# Side-chain changes in a nanobody designed against DnaA

The target is the chromosomal replication initiator protein DnaA from Anaerotignum sp., possibly a single domain of it.

Target sequence: MTASKRSNNIAYPRQIAMYLSRQMLDLSLPKLGEHFGGRDHTTIIHGINKIQENLKTDKNLQNVIFELENRIKGE

Starting nanobody, numbered sequentially like the target: QVQLVESGGGLVQPRGSLRLSCAASGFTLLPLLMSWYRQAPGKEREMVSTIFILLGSTNYSDSVKGRFTISRDNAKNTVYLHMNSLKPEDTAVYYCNAEDLKISPWGQGTQVTVSS

This is the structural model for those sequences.
């Protein structure tokens, strides 16, 4: 991973954005749909669930989410 | 003391281009989402584009896909809306919004007018 391409090495960047927006901002599904291009509730729920499921086993995703959460909280 | 300040609006010919800027200041932490909305006379405000700041993930309404591009300058806490192939129906006041952990501020808006 190079520093100039760091974002290209993150799997599921859109789904991570949905997940973090839901978890940390507590945005409603309609509001998330607005921000993520008018996506319906099913697409939003699927994207969040994909991240939640992959967090159980994907160590790289665990590290990415942990680091992003810390940056958002300022820790 | 959180502020969002839009700029770059104006009068433009059809098929022309404009770049809007939204400068964010006073945030203790970076905003999580920054968005452009627009409101034409007699219509409800609608989402145009959103960016997830930390990852740079972007989203667009169907009405602007392929014509508008949202981008960020993290060093300046500024987002841009690059508008190309402008149409009279793009005429509206364009507002910047941020979603932060505590607040969801809005800018004052900048007028974009595409002559018919």
């Amino acid at each position: 991973m190079t520093a100039s391409k760091r974002s290209n090495n993150i799997a599921y960047p859109r789904q991570i954005a949905m997940y973090l927006s839901r978890q940390m901002l507590d945005l409603s599904l309609p509001k998330l749909g607005e921000h993520f291009g008018g996506r319906d509730h099913t697409t939003i729920i699927h994207g969040i669930n994909k991240i939640q499921e992959n967090l159980k086993t994907d160590k790289n995703l665990q590290n990415v989410i942990f680091e992003l959460e810390n940056r958002i909280k300022g820790e | 003391q959180v502020q969002l300040v839009e700029s770059g609006g104006g009068l433009v010919q059809p098929r022309g281009s404009l770049r809007l800027s939204c400068a964010a200041s006073g945030f203790t932490l970076l905003p999580l989402l920054m968005s452009w909305y627009r409101q034409a006379p007699g219509k409800e405000r609608e989402m145009v584009s959103t960016i997830f700041i930390l990852l740079g993930s972007t989203n667009y309404s169907d009405s602007v896909k392929g014509r508008f591009t949202i981008s960020r300058d993290n060093a300046k806490n500024t987002v841009y809306l690059h508008m190309n192939s402008l149409k009279p129906e793009d005429t509206a006041v364009y507002y910047c919004n941020a979603e932060d952990l505590k607040i969801s501020p809005w800018g004052q808006g900048t007028q974009v007018t595409v002559s018919s």

Nothing here has been measured, and every structure and outcome is a computational prediction.

Trial 1. L33R, in CDR1 of the binder, scores far below the starting design, which serves as the first reference. The leucine lies against target L25 and H35, while the arginine variant has no reliable docked position. A long, charged side chain probably fits poorly on this largely nonpolar patch.

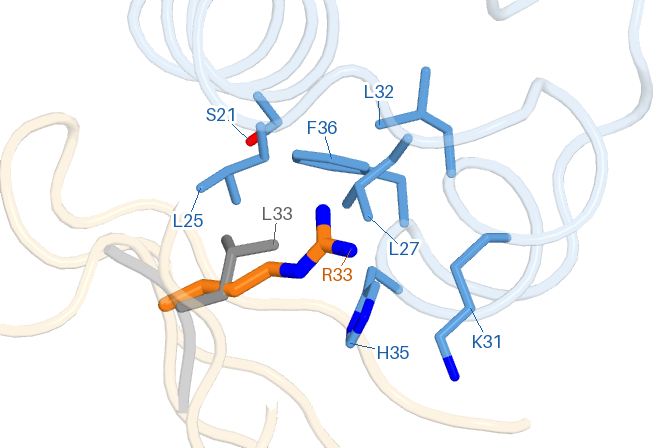
L33R overlaid on the reference pose near target L25, K31, H35 and F36, with the old side chain in gray, the new one in orange and target residues in blue. In every panel, a dashed line is a polar contact in that particular model; the description keeps to bonds found in a majority of the models.

Trial 2. With L54R in CDR2, predicted binding is much weaker. Binder L54 rests on the target helix bearing L68, R71 and I72, and the model cannot place the variant with confidence. Arginine likely gives up hydrophobic packing while bringing a positive charge close to R71.

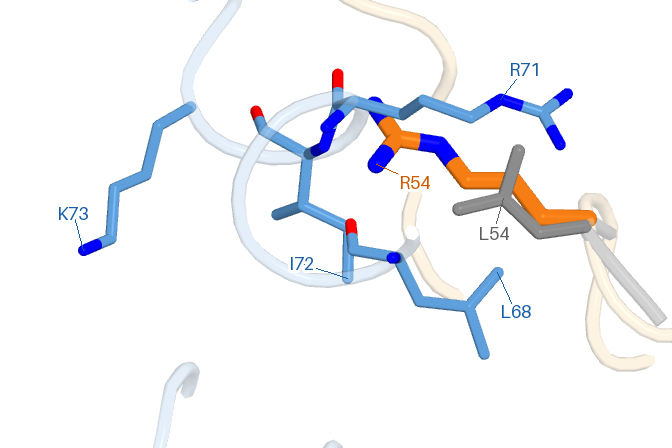
L54R overlaid on the reference pose beside target L68, R71, I72 and K73.

Trial 3. E99D, in CDR3, is expected to hurt badly. The binder's glutamate hydrogen-bonds to target H35, and with aspartate no dependable complex emerges. The charge is unchanged, which suggests that the extra methylene of glutamate is needed to position the acidic group.

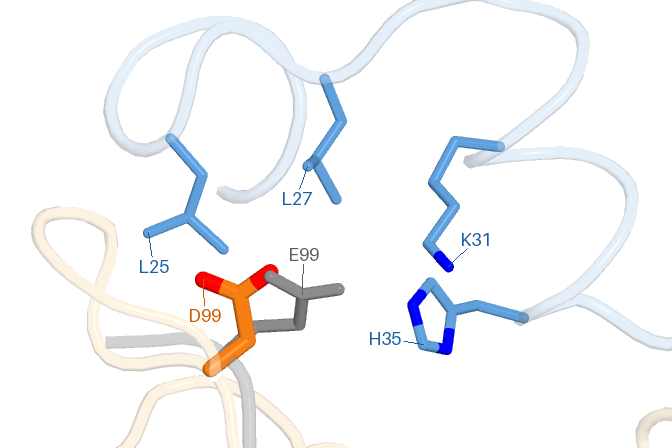
E99D overlaid on the reference pose near target L25, L27, K31 and H35.

Trial 4. The CDR1 change L32A comes out far behind in the prediction. Binder L32 bridges target L25 and I72, which lie on separate helices, and the alanine variant's placement is uncertain. A methyl group is probably too small to fill the space between them.

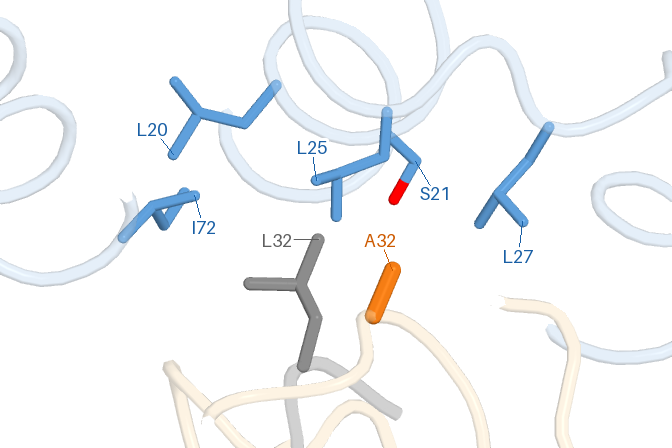
L32A with target L20, S21, L25, L27 and I72.

Trial 5. N97I, at the base of CDR3, scores far below the reference. Binder N97 only grazes target H35, yet the variant has no trustworthy pose. So light a contact does not explain the loss, although a branched, nonpolar side chain might disturb the polar groups gathered around that histidine.

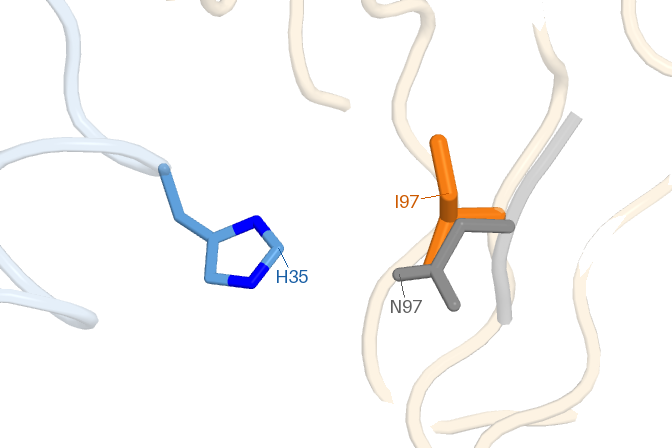
N97I beside target H35.

Trial 6. Predicted binding is far weaker with F52G in CDR2. The binder's aromatic ring covers target A17 and L20, and without it the model finds no convincing arrangement. Glycine presumably leaves this hydrophobic helix face uncovered and may also loosen the loop.

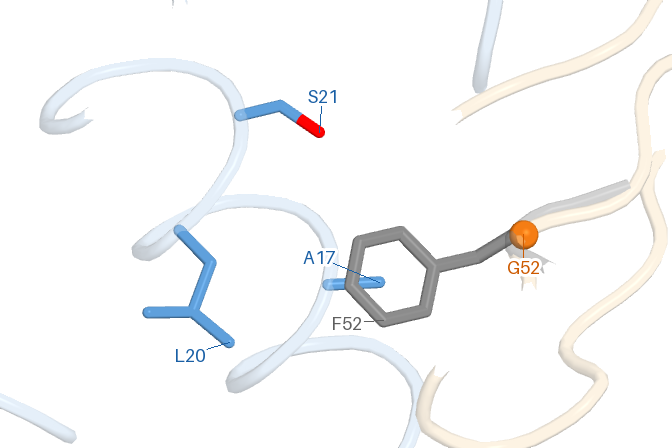
F52G overlaid on the reference pose near target A17, L20 and S21.

Trial 7. L54S, in CDR2, is expected to hurt severely. Serine replaces the leucine that meets target L68, R71 and I72, and the docking becomes unreliable. Since a small polar residue and a large charged one both score poorly here, the site appears to need nonpolar bulk.

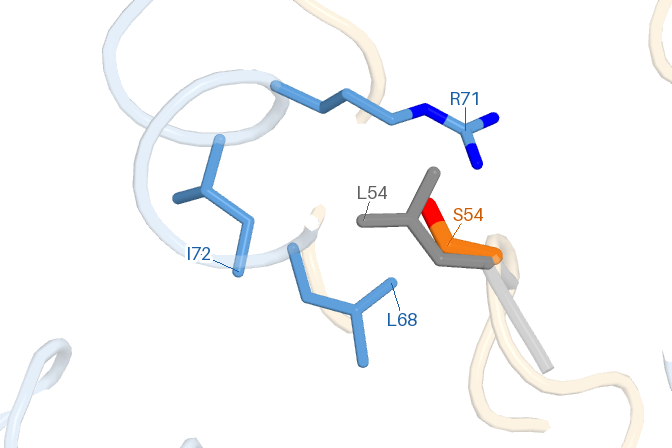
L54S overlaid on the reference pose beside target L68, R71 and I72.

Trial 8. S35T, at the end of CDR1, comes out behind in the prediction. Threonine keeps the serine's hydrogen bond to target H35 and also presses against that residue. Its added methyl group may crowd the histidine, so the extra contact need not be a favorable one.

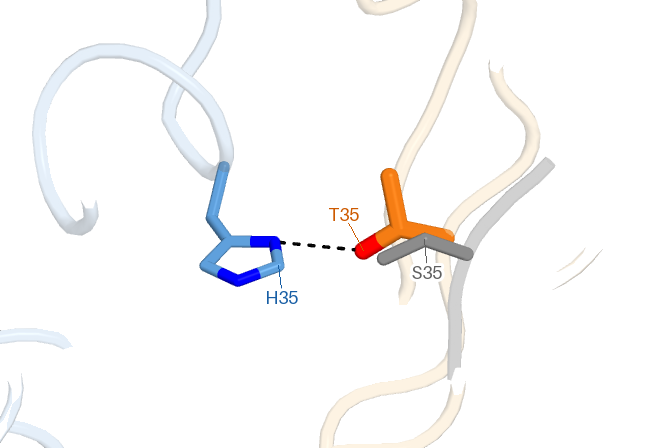
S35T beside target H35.

Trial 9. D100S, in CDR3, scores above the reference. Aspartate and serine alike only brush target L25, but elsewhere binder L32 gains packing on target L20 and S21, and binder F52 reaches target I16. Removing a charge beside a hydrophobic surface may let the binder settle more closely. The change is kept, and this design becomes the reference.

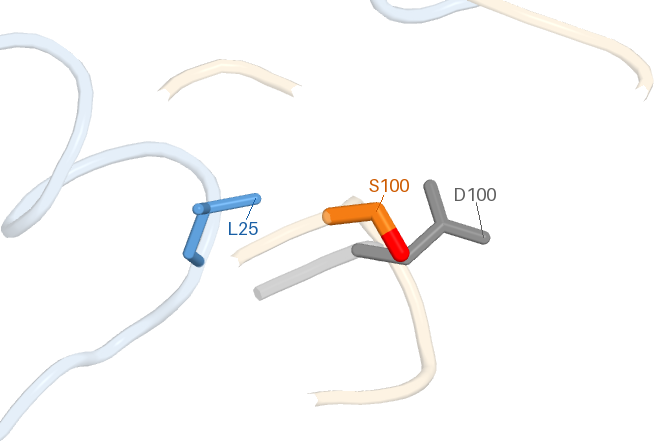
D100S near target L25.

Trial 10. With L32S in CDR1, predicted binding is much weaker. In the new reference this leucine contacts target L20, S21, L25 and I72, whereas the serine variant cannot be docked with any certainty. Together with the alanine result, this points to a need for a sizeable hydrophobic side chain.

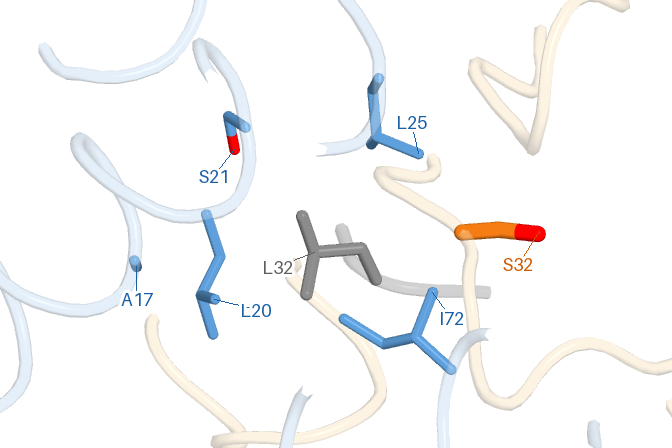
L32S with target A17, L20, S21, L25 and I72.

Trial 11. T58S, in CDR2, scores about level with the reference and is not carried forward. Neither residue touches the target consistently. Binder T50 loses its hydrogen bond to the backbone of target H35, and binder F52 its contact with target I16, apparently at little cost.

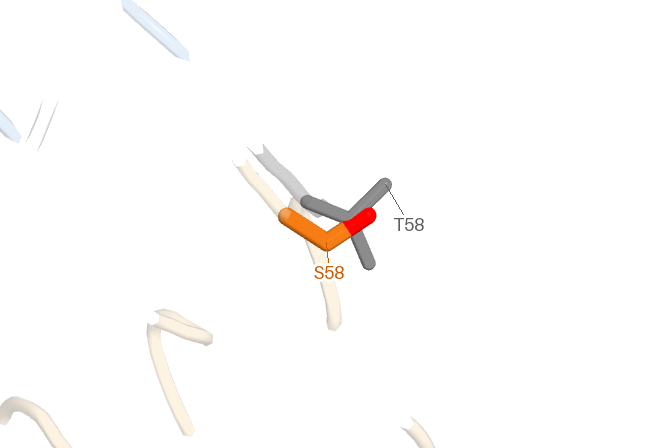
T58S, with no target residue close enough to be drawn.

Trial 12. The CDR2 change L55G is expected to hurt. The leucine sits against target I10, P13, I16 and L68, while glycine holds no lasting contact. Lost hydrophobic packing is the likely cause, though the penalty is milder than for either change at neighboring position 54.

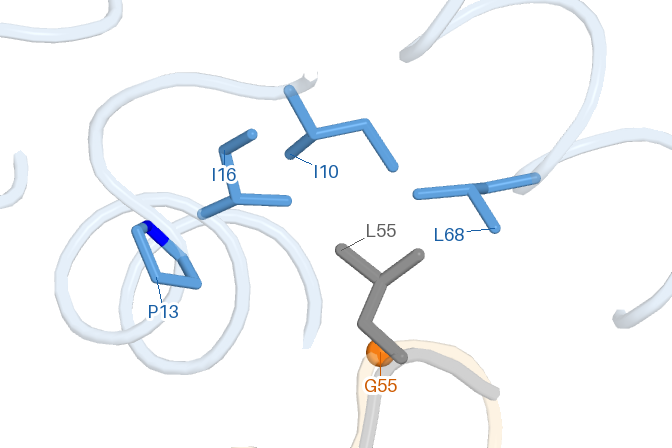
L55G with target I10, P13, I16 and L68.

Trial 13. S100Y, in CDR3, comes out behind in the prediction. Tyrosine does not maintain the serine's faint contact with target L25, and adjacent binder L101 also loses its packing there. The large ring may shift the loop. Of the residues tried at this position, small, neutral serine fares best.

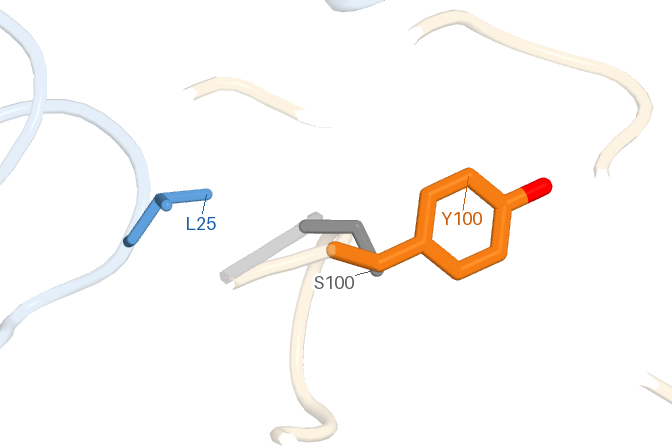
S100Y near target L25.

Trial 14. Predicted binding is essentially unchanged by T58Q in CDR2, so the reference keeps threonine. Glutamine likewise forms no persistent contact with the target. Both smaller and longer polar residues are tolerated, consistent with a side chain that lies outside the interface.

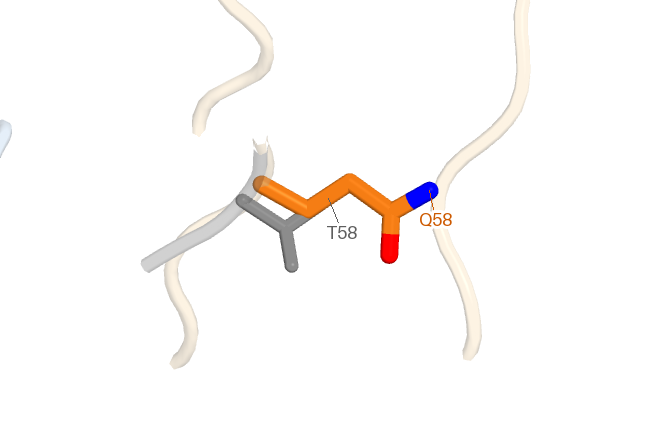
T58Q, with no target residue within drawing range.

Trial 15. T50I, at the start of CDR2, scores far below the reference. The threonine packs against target H35 and hydrogen-bonds to both its side chain and its backbone, while the isoleucine variant has no credible pose. Isoleucine is also branched, but it is larger and lacks the hydroxyl, so lost hydrogen bonding and crowding could both contribute.

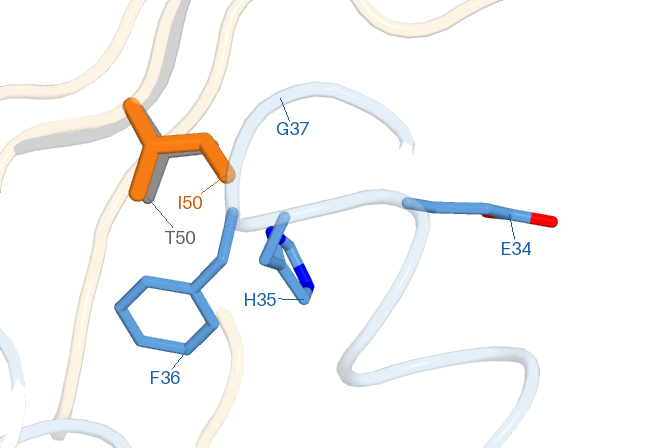
T50I overlaid on the reference pose near target E34, H35, F36 and G37.

Trial 16. I103V, in CDR3, is expected neither to help nor to hurt, and is not retained. Neither side chain engages the target steadily, so trimming one carbon probably leaves the interface as it was.

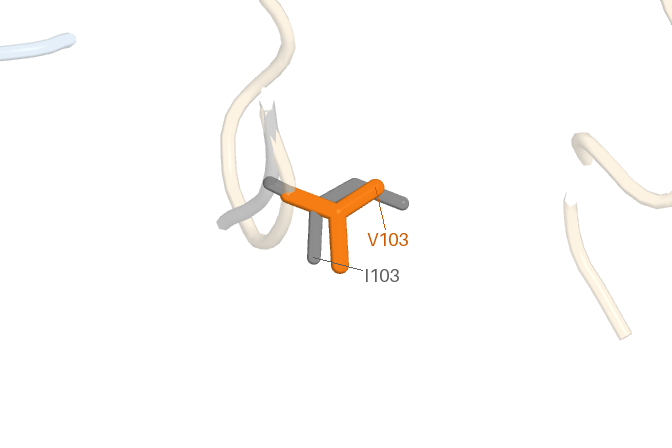
I103V, with no target residue near enough to be shown.

Trial 17. L101V, also in CDR3, comes out behind in the prediction. Leucine lies firmly against target L25 and I72, whereas valine only skims these residues and M24. Binder L55 also loses contact with target I10. Valine is hydrophobic too, but seems too short to reach this patch fully.

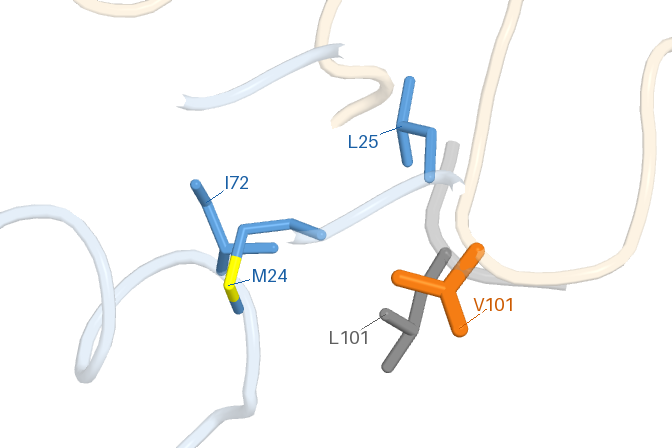
L101V with target M24, L25 and I72.

Trial 18. With E99N in CDR3, predicted binding is far weaker. In the current reference, the glutamate forms a salt bridge with target K31, packs against L27 and H35, and hydrogen-bonds to H35. Asparagine retains only the hydrogen bond, and binder L101 slips off target L25. Read alongside E99D, this suggests that the hydrogen bond alone is insufficient and that glutamate's length matters, probably together with its charge.

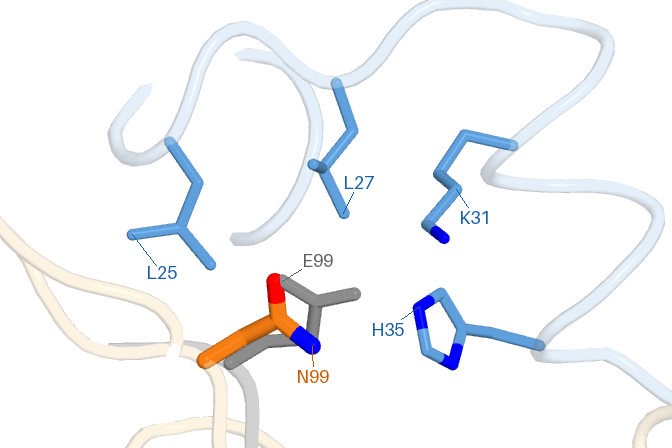
E99N with target L25, L27, K31 and H35.

Trial 19. S57V, in CDR2, scores above the reference. Serine contacts only target P13, while valine extends over P13, R14 and A17, plausibly because its methyl groups suit the nonpolar parts of this helix. Binder L33 gains contact with target F36, the backbone of binder T58 hydrogen-bonds to target R14, and binder N59 bonds to the backbone of target H35. In exchange, binder T50 loses its bond to that backbone, and binder L32 leaves target L20 and S21. The change is kept.

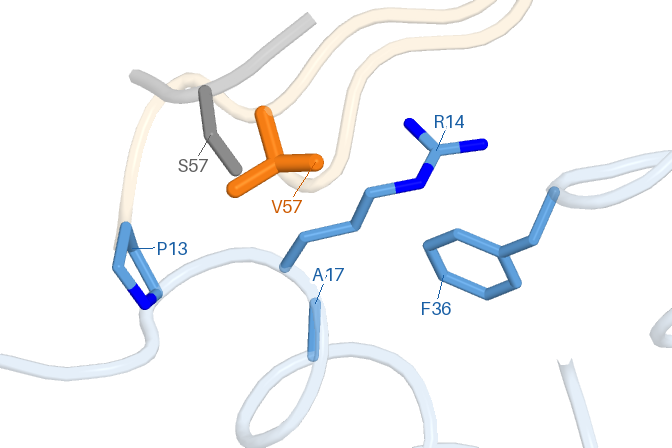
S57V with target P13, R14, A17 and F36.

The best design overall carries D100S and S57V. It scores far above the starting nanobody, and its interface is predicted with confidence.

Final sequence: QVQLVESGGGLVQPRGSLRLSCAASGFTLLPLLMSWYRQAPGKEREMVSTIFILLGVTNYSDSVKGRFTISRDNAKNTVYLHMNSLKPEDTAVYYCNAESLKISPWGQGTQVTVSS

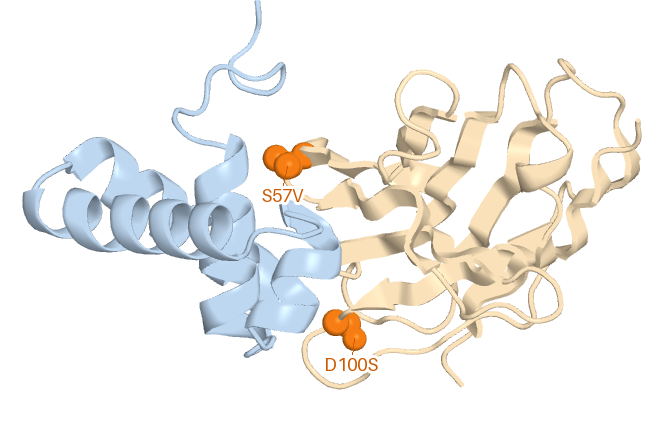
The final complex, with the target in pale blue, the binder in pale orange and the side chains that differ from the start as orange spheres.

The predictions favor a binder that covers the target's hydrophobic helix faces with substantial nonpolar side chains. Binder L32 and L101 cover the area around target M24, L25 and I72, with L33 alongside on target H35 and F36. Binder F52 lies on target A17 and L20, L54 on L68, R71 and I72, and L55 on P13, I16 and L68. Valine at binder position 57 extends this surface over target P13, R14 and A17.

Around target H35, the predictions favor closely fitted polar residues: serine at binder position 35, threonine at 50, asparagine at 97 and glutamate at 99, the last also pairing with target K31. Binder Y37 and M47 meet target E34, and N59 bonds to the H35 backbone, but these positions are untested. Position 100 does best with a small, neutral residue, while 58 and 103 tolerate the changes tried.

The changes to avoid, according to these predictions, are shrinking the hydrophobic contact residues, placing arginine at 33 or 54, adding nonpolar bulk at 35, 50 or 97, putting aspartate or tyrosine at 100, and shortening E99.